Mutating a minibinder against the Tn10 TetD protein

A tryptophan near the N terminus was the most distinctive residue of this site on the transposon Tn10 TetD protein, and the last two helices of an 87-residue minibinder lay against it. All the structures and binding outcomes here were computed, with no affinity measurements behind them.

Target sequence: MPLWRLRLATAHIEENLGRSVRLEDVARATGLTRMHFAAQFRAATGVRPHAYLLHRRIERAKTLLMRLDATVVEIALEVGFQSQAHFSTVFKRLAGDSPSTWRRRALDQLHG

Starting binder: SLEEAYEKAAGMTDEEREEYLREGIKKALEMEDEEELKEAAARLLIANNILRRYRRDIALAFTRILMKILTPEEIREMLRDFAKELQ

Predicted structure:
């Protein structure tokens, strides 16, 4: 897979984190079937396309959690999850803490 | 505009698009001016995306992304890949 096709795929995912991202559309940008795309994407990035999407959504959520005026449910929807419950489960799995606990810990470190 | 480039390319036959790409890629690869190359590449990418049967919204979106992120050398690499695919 040419590098410019990989860069298109990752850039498309990044620009659409808060929306539905159809992996079929991303695969077609690379000129590959969905299965061949997933294999070559993993070979290039170390993760499957869906796992890459979830990791990027959670990293974006960490940034948004630092905003004191945003609720956990608002952040979940903003980064593309359909429910707070699903978001919290994935966030805890990938970040180690619930969104609320993570936010409290991160803010405590900023204020001392 | 990219929308105007899309409508022009969409009005061609596939044979016309292929010829447009062959002639356009050869000319674009000879360009020294970075902005000229970028403008030519955007139109060529639109025509190529139509040949690949992308919907209008996807064809435009992918073209905008690539023109934003690719260097001139990466654009030339992409155009060479298109030329190989036409063979």
């Amino acid at each position: 897979m040419p590098l410019w096709r990989l860069r298109l795929a990752t850039a498309h995912i990044e620009e659409n984190l808060g929306r539905s991202v159809r992996l079929e559309d991303v695969a077609r940008a690379t000129g590959l079937t969905r299965m061949h795309f997933a294999a070559q994407f993993r070979a290039a990035t170390g993760v499957r396309p869906h796992a890459y999407l979830l990791h990027r959504r959670i990293e974006r959520a960490k940034t948004l959690l630092m905003r004191l005026d945003a609720t956990v449910v608002e952040i979940a929807l903003e980064v593309g999850f359909q429910s707070q419950a699903h978001f919290s489960t994935v966030f805890k799995r990938l970040a180690g803490d619930s969104p609320s606990t993570w936010r409290r810990r991160a803010l405590d470190q900023l204020h001392g | 505009s990219l929308e105007e480039a899309y409508e022009k390319a969409a009005g061609m036959t596939d044979e016309e698009r292929e010829e447009y790409l062959r002639e356009g890629i050869k000319k674009a690869l000879e360009m020294e001016d970075e902005e000229e190359l970028k403008e030519a590449a955007a139109r060529l990418l639109i025509a190529n995306n139509i040949l690949r049967r992308y919907r209008r919204d996807i064809a435009l979106a992918f073209t905008r992304i690539l023109m934003k992120i690719l260097t001139p050398e990466e654009i030339r690499e992409m155009l060479r890949d298109f030329a190989k695919e036409l063979q």

At the start, binder Leu66, Leu70, Met78, Asp81 and Phe82 surrounded that tryptophan, target Trp4. Binder Phe62 and Ile65 rested on target Leu8 and His12, while the loop before helix 4 reached target Arg28 and Ala29. Each round was built on the best design up to that point, called the baseline, and compared with it.

Round 1. Introduced into helix 5, D81M was a setback for predicted binding. Binder Asp81 had formed a hydrogen bond with target Trp4, and with methionine there the binder could not be placed reliably. Methionine is a poor hydrogen-bond partner, so losing that bond was a plausible cause. Asp81 stayed.

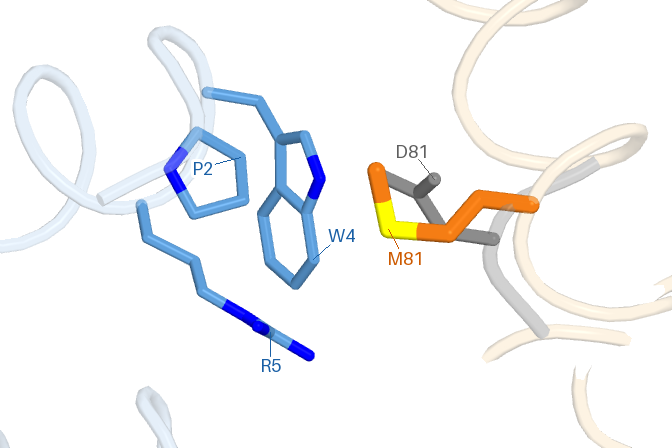
D81M beside target Pro2, Trp4 and Arg5, with the old side chain in gray, the new one in orange and target residues in blue. Throughout, dashed lines are the polar contacts of just the one model drawn; the discussion ignores those that don't recur across predictions.

Round 2. Y54V, in the loop before helix 4, greatly improved predicted binding. The tyrosine had leaned on target Arg28 and hydrogen-bonded to the backbone of Arg28 and Ala29. Valine gave up those bonds but packed against both residues, while binder Arg52 reached target Gly31 and binder Phe62 reached target Val26. Removing the bulky ring may have let this region settle closer. This variant became the baseline.

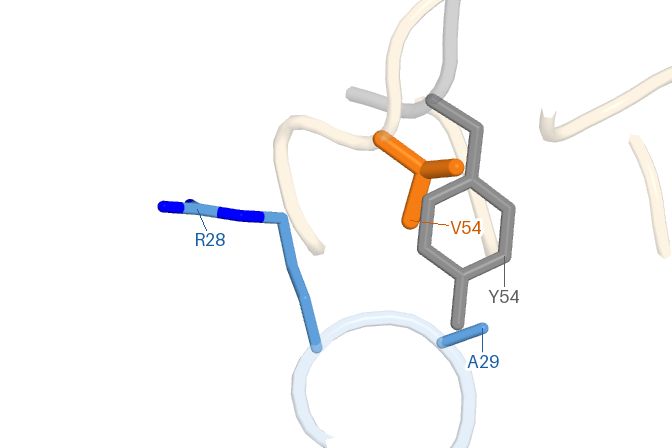
Y54V next to target Arg28 and Ala29.

Round 3. With M78F in helix 5, the modelled interface was far worse than the baseline's. Both side chains touched target Trp4, and nearby packing shifted, with binder Leu66 leaving target Trp4 and Leu8. The contacts did not clearly explain the drop, though a rigid ring may have fitted the tryptophan less well than flexible methionine. Met78 was kept.

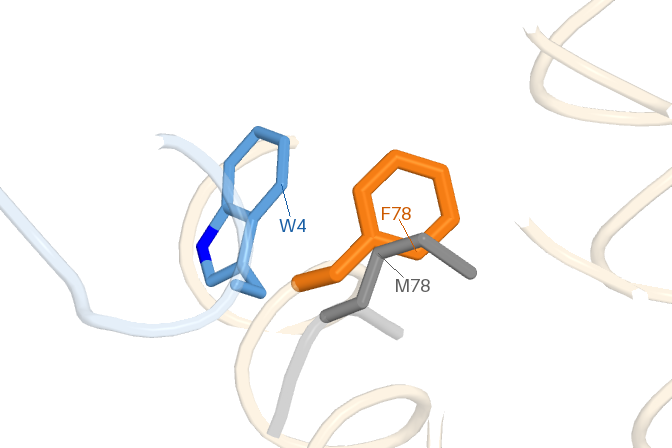
M78F with target Trp4.

Round 4. E3D, R53K and V54G together probably made little difference to computed binding. Binder position 3, in helix 1, had no lasting target contact, and loop position 53 only grazed target Arg28 with either side chain. Glycine at 54 gave up most of valine's packing, while binder Arg55 gained a salt bridge to target Asp25. This suggested that shedding tyrosine had mattered more than valine's own contacts, although the three mutations could have offset one another. None was kept.

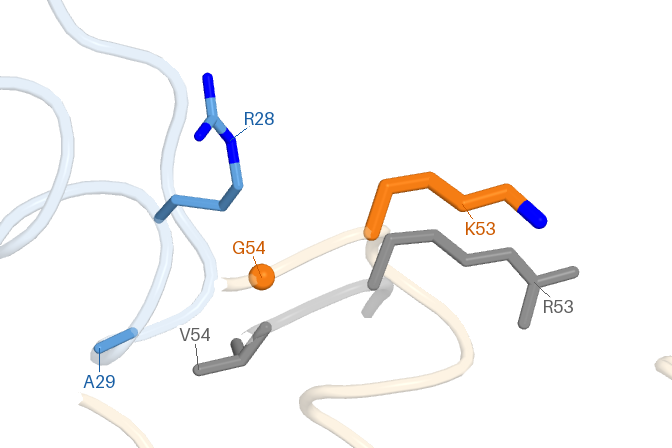
V54G and R53K near target Arg28 and Ala29.

Round 5. Placed in helix 5, E74R was a large setback for predicted binding. Binder Glu74 had lain against target Arg7 and formed a salt bridge with it, whereas the mutant gave no dependable model of the complex. Repulsion between two arginines was the likely reason. The baseline stood.

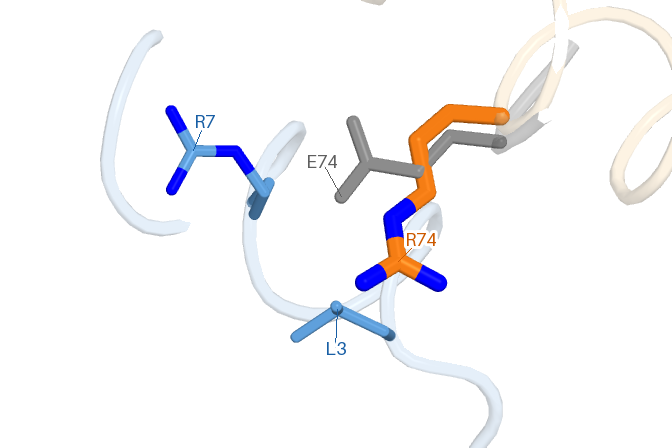
E74R alongside target Leu3 and Arg7.

Round 6. I69P, at the end of helix 4, sharply weakened modelled binding. Binder Ile69 had held target Arg7 through packing and a backbone hydrogen bond, and with proline the binder's position became uncertain. Proline lacks an amide hydrogen and restricts the backbone, so it may have distorted this turn. It was dropped.

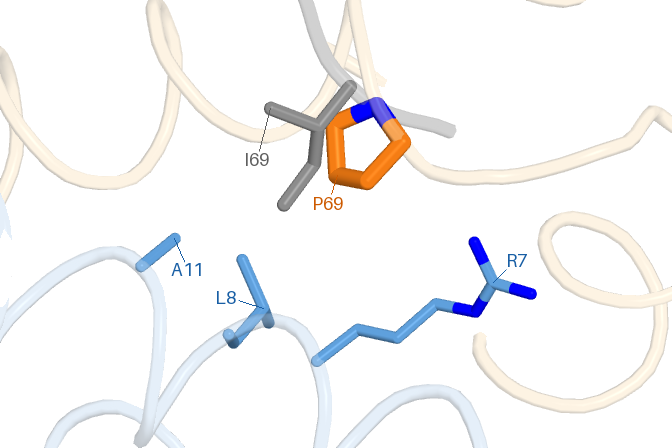
I69P with target Arg7, Leu8 and Ala11.

Round 7. The predicted interface with L66P was much worse than that of the baseline. Binder Leu66 had touched target Trp4 and Leu8, and no convincing bound arrangement emerged for the mutant. A proline within helix 4 probably disturbed the helix that also presented binder Phe62, Ile65 and Ile69. Leu66 stayed.

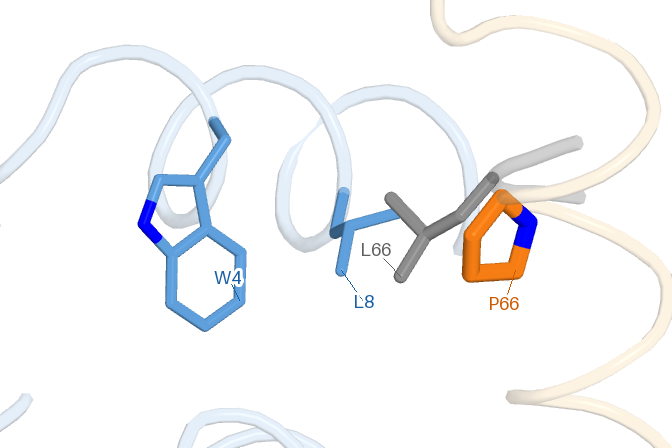
L66P beside target Trp4 and Leu8.

Round 8. I58G, I65K and L70F, in and just after helix 4, were together predicted to impair binding severely. Glycine lost the contact that binder Ile58 had made with target Asp25. Lysine at 65 traded packing on target Leu8 and His12 for contact with Ala11 and a salt bridge to Glu15. Phenylalanine at 70 kept target Trp4 but lost Arg7. The added charge pairing apparently could not make up for lost packing, but this round could not single out one mutation. All three were discarded.

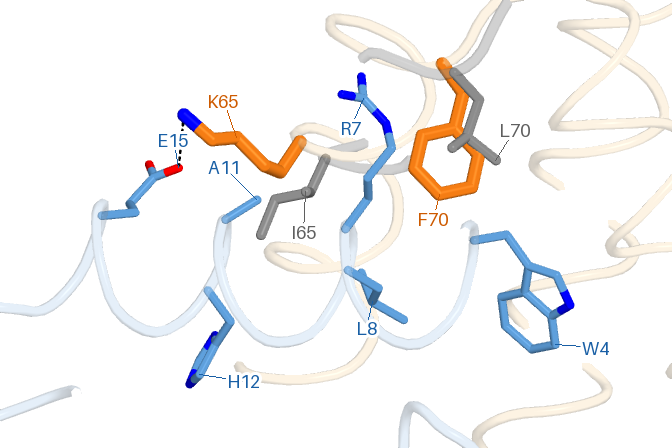
I65K and L70F among target Trp4, Arg7, Leu8, Ala11, His12 and Glu15.

Round 9. Introduced into helix 1, G11D was a neutral change for predicted binding. Neither residue made steady contact with the target, which fitted the result. Binder Ile65 lost its contact with target His12 at no evident cost, and the baseline was unchanged.

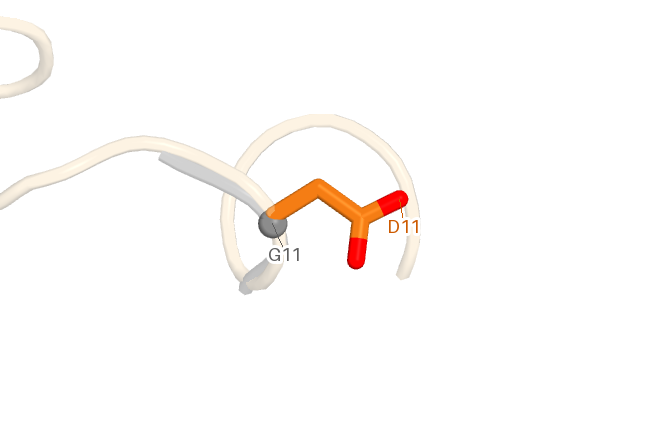
G11D, with no target residue near enough to show.

Round 10. F62R, I65L and E74V together greatly weakened computed binding, and the complex could no longer be modelled with confidence. Binder Phe62 had spanned two target helices, touching Leu8, His12, Asp25, Val26 and Ala29, with binder Ile65 beside it and Glu74 paired to target Arg7. Putting a charge in the ring's largely nonpolar seat was a reasonable suspect, but F62R was never tested alone. The set was rejected.

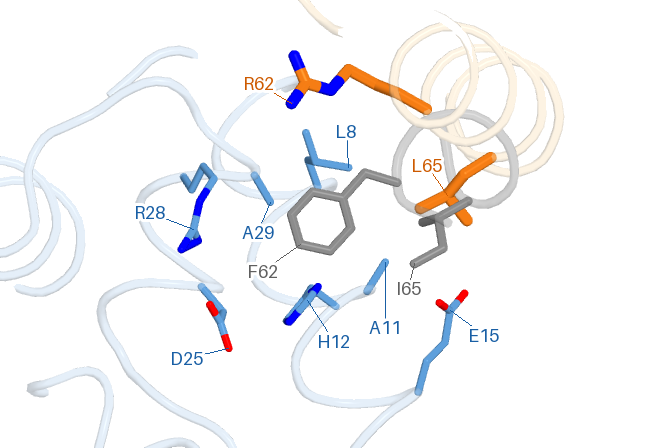
F62R and I65L facing target Leu8, Ala11, His12, Glu15, Asp25, Arg28 and Ala29.

Round 11. With E74L, the modelled interface was far better than the baseline's. Leucine gave up the salt bridge to target Arg7 and settled against target Leu3 and Trp4. Elsewhere, binder Arg55 paired with target Asp25, binder Arg53 gained a backbone hydrogen bond to target Arg28, and binder Leu66 lost its packing. Position 74 apparently gained more from covering a nonpolar patch than from pairing charges, and the arginine of round 5 would have been poorly suited to either. E74L joined the baseline.

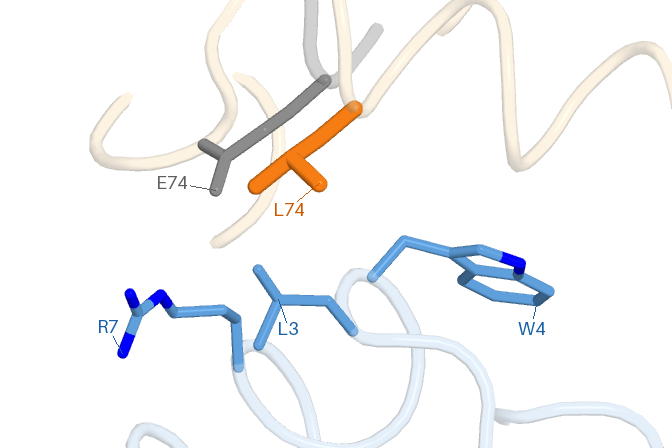
E74L near target Leu3, Trp4 and Arg7.

Round 12. T63A and K68R in helix 4, with F82V in helix 5, probably improved binding as modelled. Position 63 had no steady target contact before or after, arginine at 68 preserved the salt bridge to target Glu15, and valine at 82 no longer reached target Trp4. Binder Leu70 picked up contact with that tryptophan, and binder Asn49 with target Ala29, while binder Arg53 and Glu77 lost hydrogen bonds to the target. The contacts pointed to no single cause, and all three mutations were carried forward.

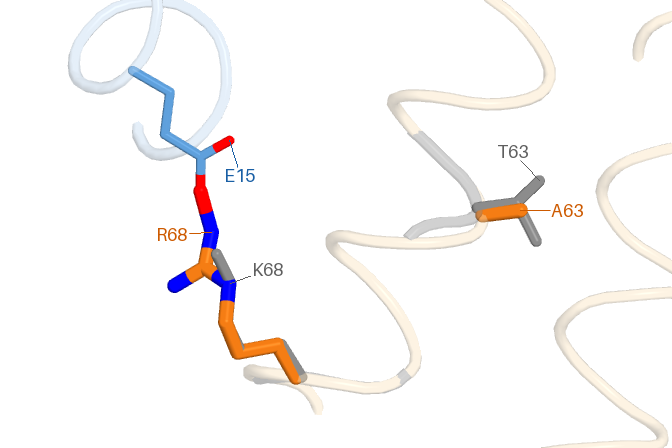
K68R and T63A with target Glu15.

Round 13. Introduced early in helix 4, I58H was a major setback for predicted binding. Isoleucine had rested on target Asp25, whereas histidine touched and hydrogen-bonded to both target His12 and Asp25. However, binder Asn49 lost its hydrogen bond to the backbone of target Ala29, and binder Phe62 left target Thr30. The new polar contacts may have come at the expense of the surrounding fit. Ile58 stayed.

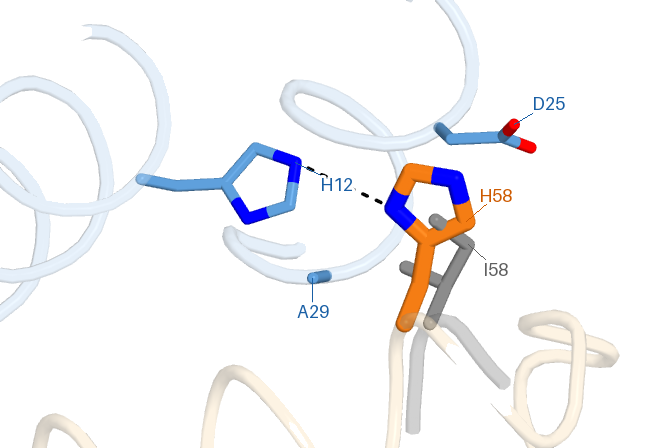
I58H beside target His12, Asp25 and Ala29.

Round 14. I58G on its own strongly weakened predicted binding. Glycine lost contact with target Asp25, and the same Asn49 and Phe62 contacts disappeared as with histidine. Binder Arg52 also made new contacts and came close to the like charge of target Arg5. Both replacements thus suggested that isoleucine's nonpolar bulk helped seat this end of the helix, and I58G may have contributed to the drop in round 8. The baseline held.

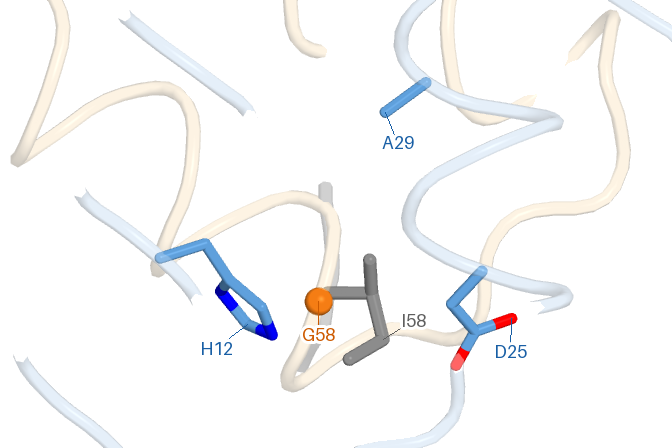
I58G near target His12, Asp25 and Ala29.

Round 15. The computed interface with I65L was about equal to that of the baseline. Leucine kept target Ala11 and His12 but let go of Leu8 and Glu15, while binder Ile69 gained contact with target Leu8. A similar aliphatic side chain seemed sufficient here, making I65L an unlikely explanation for round 10. It was not adopted.

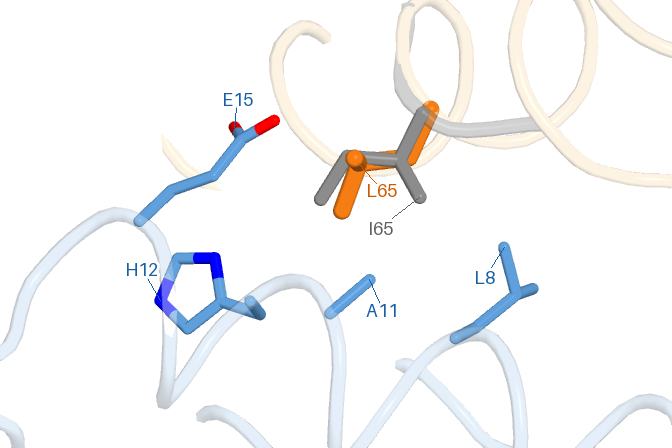
I65L with target Leu8, Ala11, His12 and Glu15.

Round 16. E85D, near the end of helix 5, probably made no real difference to predicted binding. The shorter acid still formed the salt bridge to target Arg5, so the extra reach of glutamate appeared unnecessary. Glu85 remained.

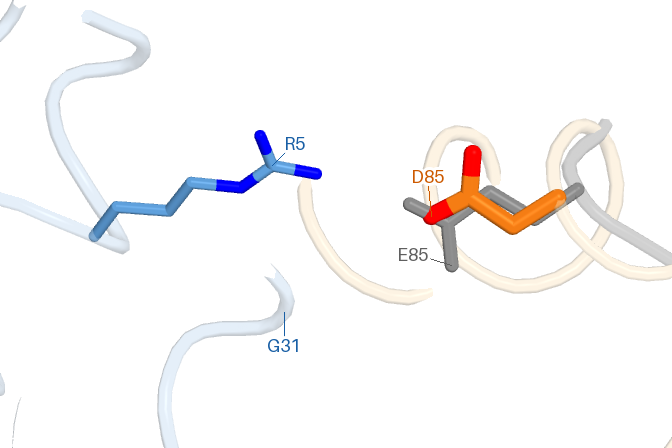
E85D alongside target Arg5 and Gly31.

The best design overall was the round 12 variant, carrying Y54V, T63A, K68R, E74L and F82V. Its interface was modelled confidently, and its predicted binding was far better than that of the start.

Final binder: SLEEAYEKAAGMTDEEREEYLREGIKKALEMEDEEELKEAAARLLIANNILRRVRRDIALAFARILMRILTPELIREMLRDVAKELQ

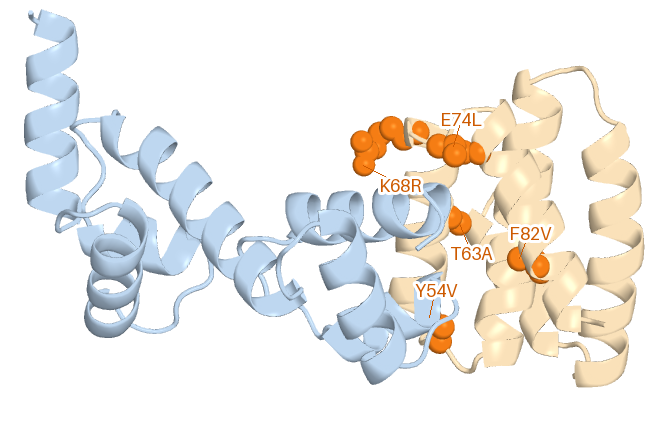
The final complex, with the target in pale blue, the binder in pale orange and side chains that differ from the start as orange spheres.

For this target, the predictions favored aliphatic and flexible side chains around target Leu3 and Trp4, supplied by binder Leu70, Leu74 and Met78, with Asp81 as a hydrogen-bond partner for the tryptophan. They favored an unbroken helix 4 presenting Ile58, Phe62, isoleucine or leucine at 65, and Ile69, plus a small residue at 54 facing target Arg28 and Ala29. At the edges, the best model paired binder Arg55, Arg68 and Glu85 with target Asp25, Glu15 and Arg5, respectively, and either acid served at 85. The choices predicted to be worth avoiding were proline at 66 or 69, tyrosine at 54, histidine or glycine at 58, arginine at 74, phenylalanine at 78 and methionine at 81.